Client: How does a binder grip a site where greasy isoleucines and small alanines lie among glutamines and aspartates? The target is the ribosomal processing cysteine protease Prp from Bacillota, and the binder is a 92-residue miniprotein.

Target sequence: MITVTLQRCPSGYIRRFTATGHSGYGEQGADIICAAVSAIAQTTIGSLQDLAGLSPDFALEDGHIWCQTSDPDDMAPEQYKIARTLTDSFALGCLQIQQSYGKKYVSVKEAIFT

Starting binder: SREETRARIRQYADELRRLVEEVRRALPNDSRGRVDPAEARHAISVAEDFLRAFGDVDDVDEEEFERFAPLALWVAPAAMANLRHILRRANQ

In silico complex, binder last:
Amino acid sequence: MITVTLQRCPSGYIRRFTATGHSGYGEQGADIICAAVSAIAQTTIGSLQDLAGLSPDFALEDGHIWCQTSDPDDMAPEQYKIARTLTDSFALGCLQIQQSYGKKYVSVKEAIFT
Amino acid sequence: SREETRARIRQYADELRRLVEEVRRALPNDSRGRVDPAEARHAISVAEDFLRAFGDVDDVDEEEFERFAPLALWVAPAAMANLRHILRRANQ
């Protein structure tokens, strides 16, 4: 099971996301689910860099991915709009996987960014 | 069709193998340090997870194929995009 945690500012902006754990033992579907979450996470990080022009803090380790984006106050309005859209897209992708395959594979949790 | 889906996944697997090789060749030659090695390793890892699951699509159990092929069709282009992003950065 992969646990995805979305840490949101009061505005709803996802300031930080994490994906922890690895898929279950010996299941072929588990490998492809891990690949999917990892691909979404890495694409989101790359897009924050290339499309929003940001330098997020992140780690891409086996079984542990995290990304923290910039404070809204440190971004131009256009950067914020792009960054918020990108992290919302990440959340949507993870929720779609959870809905399609069940919480056995991906569990999305909400938290407050502090 | 099922045959068409298998052919598409086969094509994706072939392309992912090629892109992984290109990234592996590019990293030692990234003299300007444009690419984070951990980022590249992770992109390769995603492709390898796909290949482990669907690299030999004809060997995938029919029930597992029906259940997970839709996700495989989505994952492969995303993994390719990540590998191509790494290659683009290495070539700056």

Consultant: It has to cover nonpolar surface while leaving polar groups with partners or access to water. This binder approaches with its second and third helices. The structures here are models, and every effect on binding is predicted rather than measured. Each mutant is compared with the incumbent, the best design so far.

Client: Binder His85, in the third helix, hydrogen-bonds to target Asp50. What does His85 to Arg do?

Consultant: Predicted affinity increases, and this mutant becomes the incumbent. Arg85 forms a salt bridge with Asp50, hydrogen-bonds to target Gln49 and lies against target Gly46. Its reach and dependable positive charge probably suit this acidic spot.

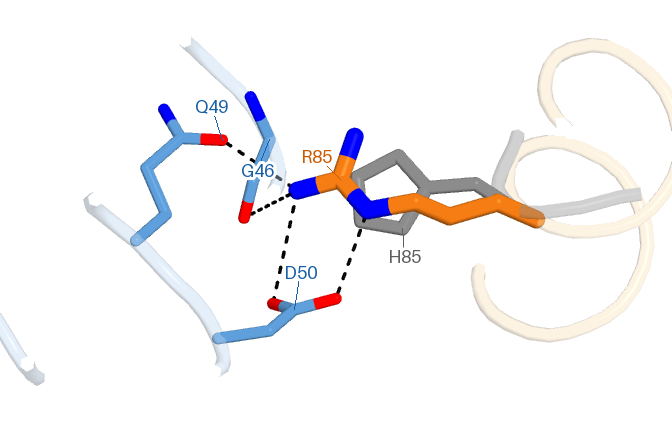
His85 to Arg beside target Gly46, Gln49 and Asp50, with the old side chain gray, the new one orange and target residues blue. Dashes in these pictures mark polar contacts in a single prediction; a bond that most other predictions lack is treated as absent in the text.

Client: Binder Phe54, in the second helix, rests against target Ile32. How does Phe54 to Trp fare?

Consultant: It scores about level with the incumbent, which stays. The larger ring still meets only Ile32, and some contacts elsewhere drop out, including the bond from binder Arg85 to target Gln49.

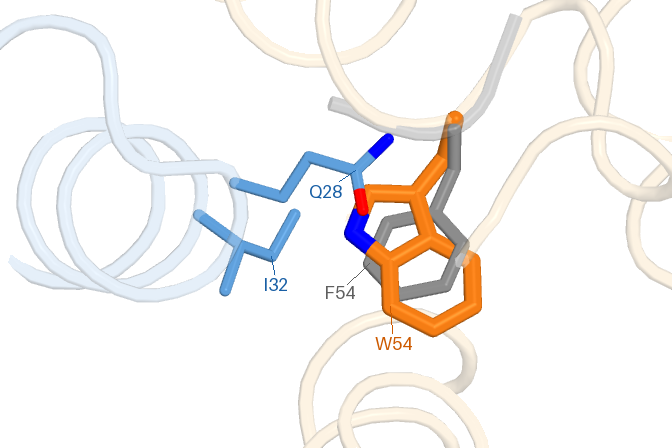
Phe54 to Trp, with target Gln28 and Ile32.

Client: And Phe54 to Tyr, at that same contact with target Ile32?

Consultant: Computed binding hardly moves, so Phe54 remains. Tyrosine keeps Ile32 and also reaches target Gln28. All three aromatic rings seem to cover this spot comparably.

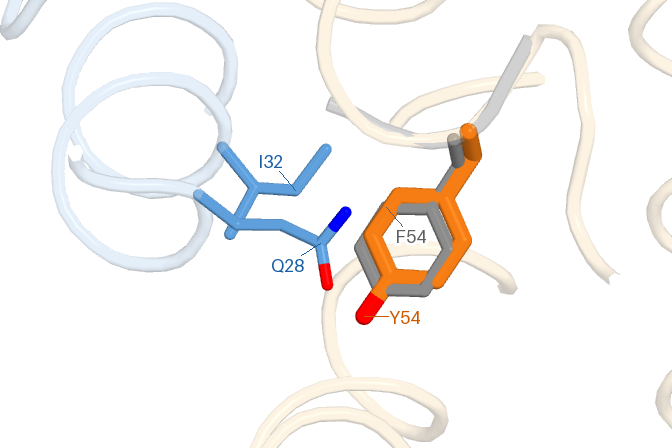
Phe54 to Tyr, with target Gln28 and Ile32.

Client: In the third helix, binder Phe68 touches target Gly29, Ile32, Ile33, Tyr101 and Tyr105. What about Phe68 to Ile?

Consultant: Predicted affinity is about the same, and the change is not kept. Ile68 retains Ile32 and meets target Tyr25, as do binder Glu64 and Arg67. Those new contacts may offset the loss of the ring.

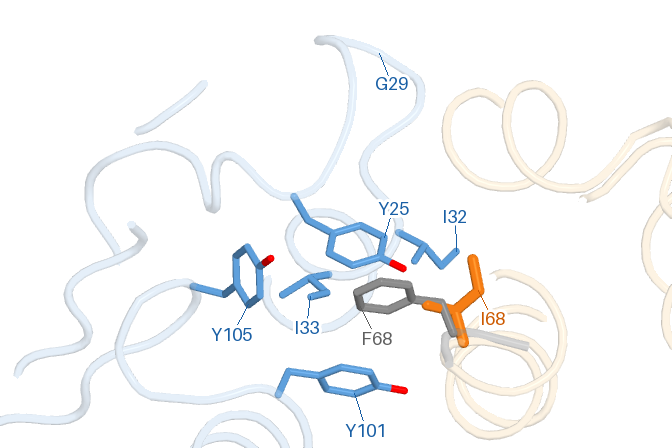
Phe68 to Ile among target Tyr25, Gly29, Ile32, Ile33, Tyr101 and Tyr105.

Client: Binder Asp59 sits in a loop, without lasting contact with the target. What happens with Asp59 to Ser?

Consultant: The mutant roughly ties with the incumbent and is set aside. Serine finds no consistent partner either, which likely explains the tie.

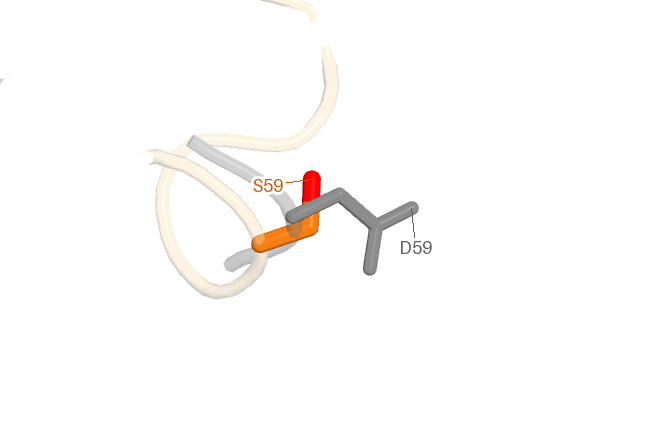
Asp59 to Ser, with no target residue near enough to draw.

Client: Binder Leu71, in the third helix, lies among target Ile32, Ile33, Ala36 and Tyr101. How does Leu71 to Phe compare?

Consultant: Computed binding goes down sharply. The ring reaches target Ile97 but loses Ala36, while binder Phe68 leaves target Tyr105 and binder Ala72 leaves Ile32. A rigid, bulky ring probably disturbs the fit of its neighbors, so Leu71 stays.

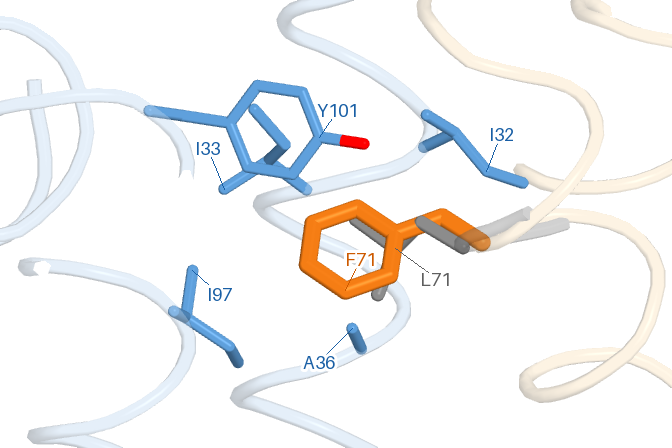
Leu71 to Phe among target Ile32, Ile33, Ala36, Ile97 and Tyr101.

Client: Next door, binder Ala72 also touches target Ile32. What follows from Ala72 to Asp?

Consultant: That mutant scores far below the incumbent. Aspartate only grazes Ile32, and several contacts from the binder's second helix disappear. Placing a carboxylate against hydrocarbon likely strips away its water without supplying a partner.

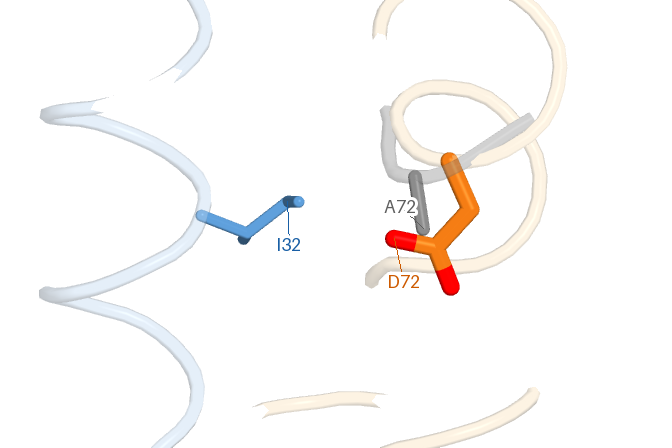
Ala72 to Asp beside target Ile32.

Client: Consider Glu39 to Asn, Arg67 to Trp and Arg89 to Thr together. Binder Glu39 touches target Phe58 and bonds through its backbone to target Gln42. Binder Arg67 bonds to target Tyr101 near positively charged Lys104, and binder Arg89 engages target Gln49 and Asp50.

Consultant: Predicted affinity decreases, and none is kept. Asn39 holds Gln42 but loses Phe58. Trp67 stays against Tyr101 without the bond to that residue's backbone, and Thr89 gives up both the hydrogen bond and the salt bridge. Any of these losses could contribute.

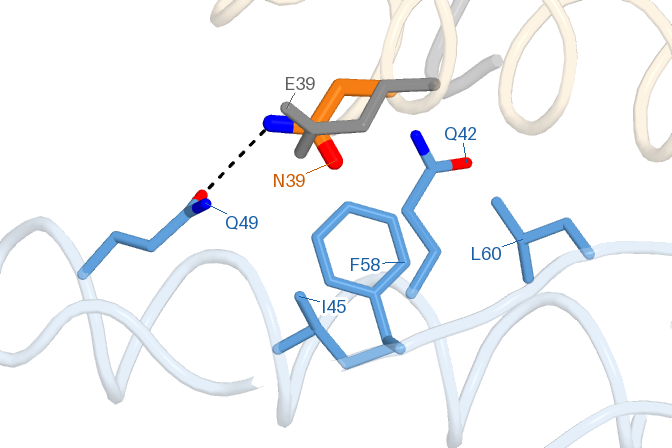
Glu39 to Asn, with target Gln42, Ile45, Gln49, Phe58 and Leu60.

Client: What about Glu39 to Lys with Phe50 to Ile and Asn82 to Ser? Besides those Glu39 contacts, binder Phe50 meets target Ile32, and binder Asn82 touches target Gln42 and hydrogen-bonds to target Thr43.

Consultant: Computed binding goes down a long way. Lys39 trades its former partners for a bond to target Gln49, Ile50 touches target Ile32 and Ala35, and Ser82 scarcely reaches Gln42 or Thr43. Serine may be too short, though the three effects cannot be separated.

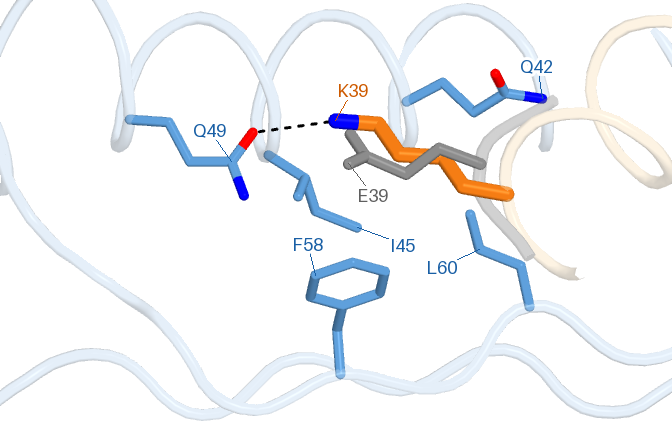
Glu39 to Lys, with target Gln42, Ile45, Gln49, Phe58 and Leu60.

Client: Another mutant combines Asp36 to Ser, Arg67 to His and Phe68 to Leu. Binder Asp36, in a loop, brushes target Phe58, while the other two touch target Tyr101, with Phe68 also covering the patch around target Ile32. Where does it land?

Consultant: About even with the incumbent, which stands. Ser36 has no regular partner, His67 and Leu68 both meet target Tyr25 and Tyr101, and Leu68 keeps Ile32. As with isoleucine, this suggests that binder position 68 need not be aromatic.

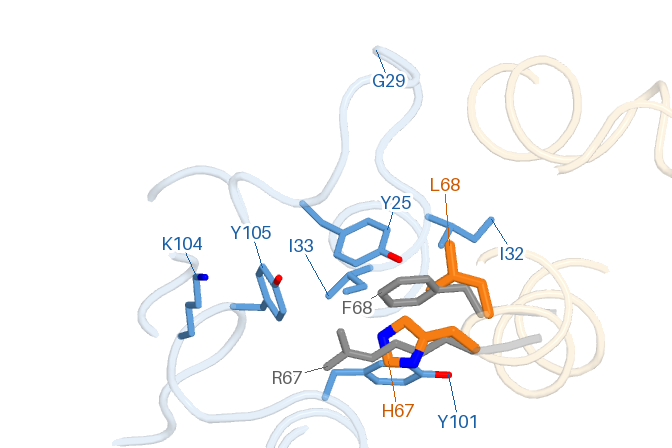
Phe68 to Leu and Arg67 to His, with target residues including Tyr25, Ile32 and Tyr101.

Client: Binder His42, in the second helix, bonds to the backbone of target Ser38 and touches target Gln42, Leu60 and Ile65. What does His42 to Ala do?

Consultant: It scores above the incumbent and replaces it, carrying Arg85 along. Binder Ala42 still touches target Leu60 and Gln42, and its backbone bonds to that glutamine. Contacts are mostly lost, so they do not readily explain the gain. Histidine may have been crowded or costly to bury.

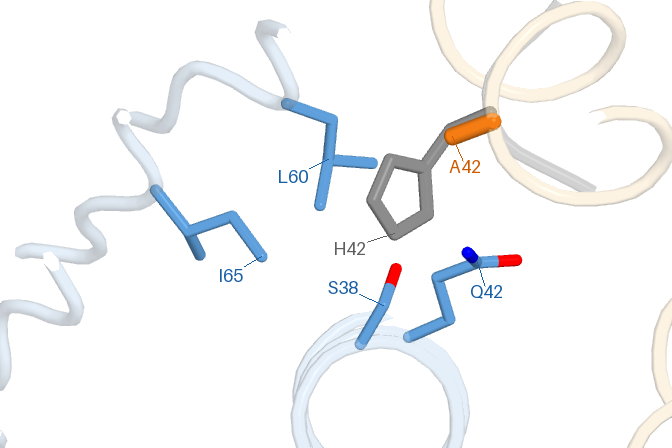
His42 to Ala, with target Ser38, Gln42, Leu60 and Ile65.

Client: Along that helix, what about Ala38 to Gln, Val46 to Ile and Ala53 to Ser? Binder Ala38 skims target Leu60, Val46 covers target Ala35, Ser38 and Ala39, and Ala53 brushes target Gln28, Asp31 and Ile32.

Consultant: Computed binding goes up, and all three join the incumbent. Binder Gln38 lies along target Phe58, Ala59 and Leu60, bonding to the Leu60 backbone. Ile46 adds target Gln42 to valine's contacts, while Ser53 remains marginal. Reaching the target's strand and filling more space against its helix are plausible reasons, but no change is isolated.

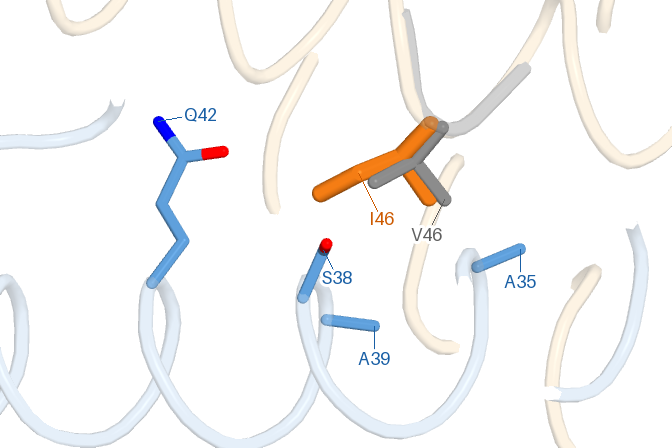
Val46 to Ile, with target Ala35, Ser38, Ala39 and Gln42.

Client: Binder Glu64, in the third helix, touches target Gln28 and bonds to the backbone of target Gly29. How does Glu64 to Leu fare?

Consultant: Predicted affinity holds roughly steady, so Glu64 stays. Leucine keeps Gln28 but loses the hydrogen bond, which may be worth little in competition with water.

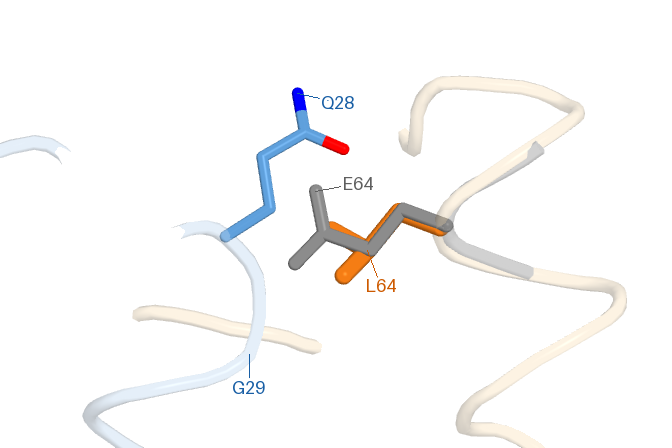
Glu64 to Leu beside target Gln28 and Gly29.

Client: Back at binder Ala72, against target Ile32, what comes of Ala72 to Met?

Consultant: The mutant scores below the incumbent. Methionine makes no lasting target contact, and binder Asp61 loses its bond to target Gln28. Since both a charged and a nonpolar replacement lose ground, limited room is a likely common cause.

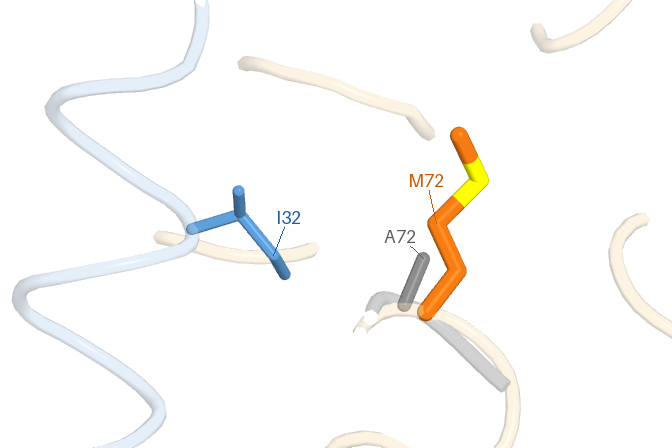
Ala72 to Met beside target Ile32.

Client: Take Gln38 to Ile, Ile46 to Gln and Leu71 to Met. These binder residues contact, respectively, the target's strand at Leu60, its helix around Ala39, and its patch between Ile32 and Tyr101. What is the result?

Consultant: Predicted affinity decreases greatly. Ile38 hardly reaches the strand and loses the backbone bond. Gln46 bonds to the backbone of target Ala35 but brings a polar amide onto largely nonpolar surface, while Met71 keeps leucine's partners and adds target Ile97. The first two look costly, although the blame cannot be assigned.

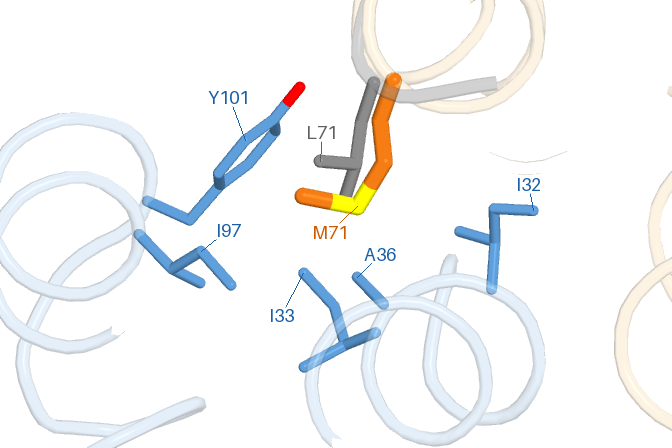
Leu71 to Met among target Ile32, Ile33, Ala36, Ile97 and Tyr101.

Client: What of Asp49 to Ala, Trp74 to Gly and Arg89 to Ala? Binder Asp49 touches target Ala35 and like-charged Asp31, Trp74 covers target Ala36 and Ile40, and Arg89 pairs with target Asp50.

Consultant: Computed binding is essentially unchanged, and the incumbent remains. Those contacts largely vanish, and binder Glu39 replaces Arg85 in bonding to target Gln49. Relief of charge repulsion might balance the losses, or these side chains may simply contribute little.

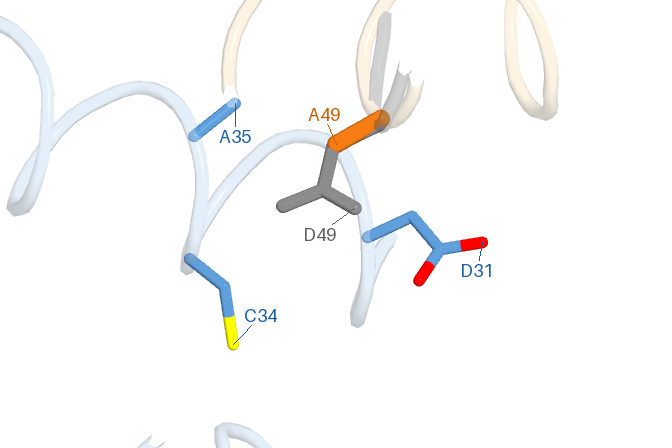
Asp49 to Ala, with target Asp31, Cys34 and Ala35.

Client: Binder Val75, in the third helix, meets target Ile32, Ala35 and Ala36. And Val75 to Ile?

Consultant: It scores about the same, so valine stays. Ile75 sits against target Ala36 and Ala39, while binder Trp74 shifts to target Gly93 and Ile97. The interface seems to exchange one nonpolar arrangement for an equivalent one.

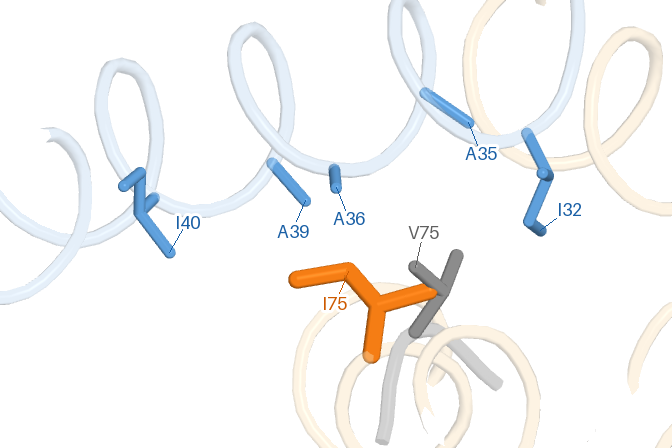
Val75 to Ile, with target Ile32, Ala35, Ala36, Ala39 and Ile40.

Client: Binder Ala43, in the second helix, bonds through its backbone to target Gln42. What does Ala43 to His do?

Consultant: Predicted affinity decreases steeply. His43 adds a side-chain bond and close contact with that glutamine, but binder Glu39 loses its own bond to it, and binder Gln38 leaves target Phe58 and Ala59. The ring probably wedges nearby surfaces apart.

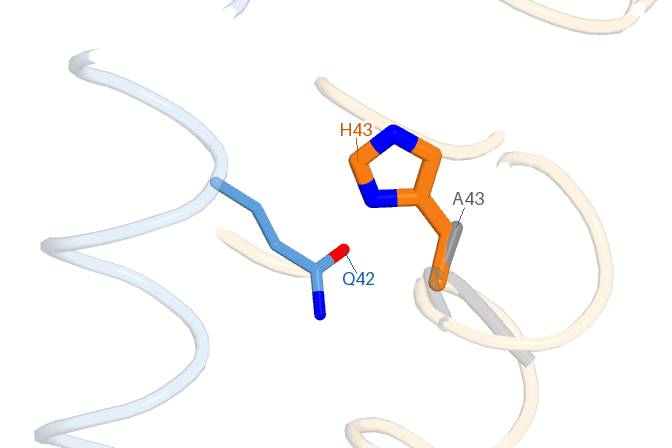
Ala43 to His beside target Gln42.

Client: Which design ranks highest overall?

Consultant: The one carrying Ala38 to Gln, His42 to Ala, Val46 to Ile, Ala53 to Ser and His85 to Arg. It scores far above the start, and its interface is predicted with confidence.

Its sequence: SREETRARIRQYADELRRLVEEVRRALPNDSRGRVDPQEARAAISIAEDFLRSFGDVDDVDEEEFERFAPLALWVAPAAMANLRRILRRANQ

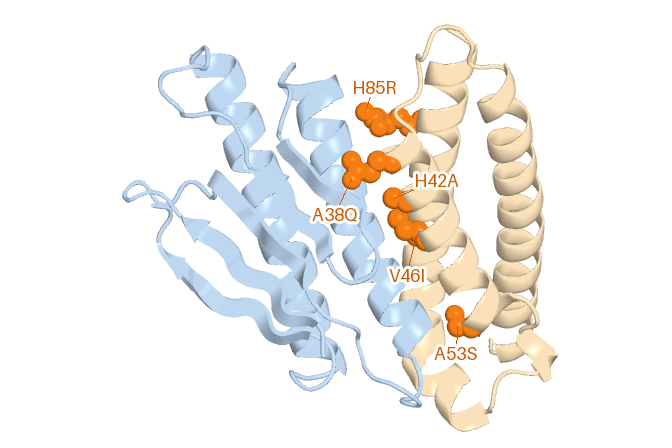
The whole final complex, with the target pale blue, the binder pale orange and side chains that differ from the start as orange spheres.

Client: What does this target want from a binder?

Consultant: The predictions favor fitted nonpolar cover for the target helix from Ile32 to Ala39, supplied by binder Ile46, Phe50, Phe54, Phe68, Leu71 and Val75. Binder position 54 accepts other aromatics, 68 accepts branched aliphatics and 75 accepts isoleucine, whereas 71 strongly prefers leucine to phenylalanine. Alanine is favored at binder positions 42, 43 and 72, where room appears limited.

Around that core, the favored design has polar partners: binder Gln38 for the backbone of target Leu60, binder Asn82 for target Thr43, and binder Arg85 for target Asp50. Of these, only the arginine is supported by a single change. The predictions argue against charge or bulk at binder position 72, histidine at 43 and phenylalanine at 71, where a new contact appears to come at the expense of the surrounding fit.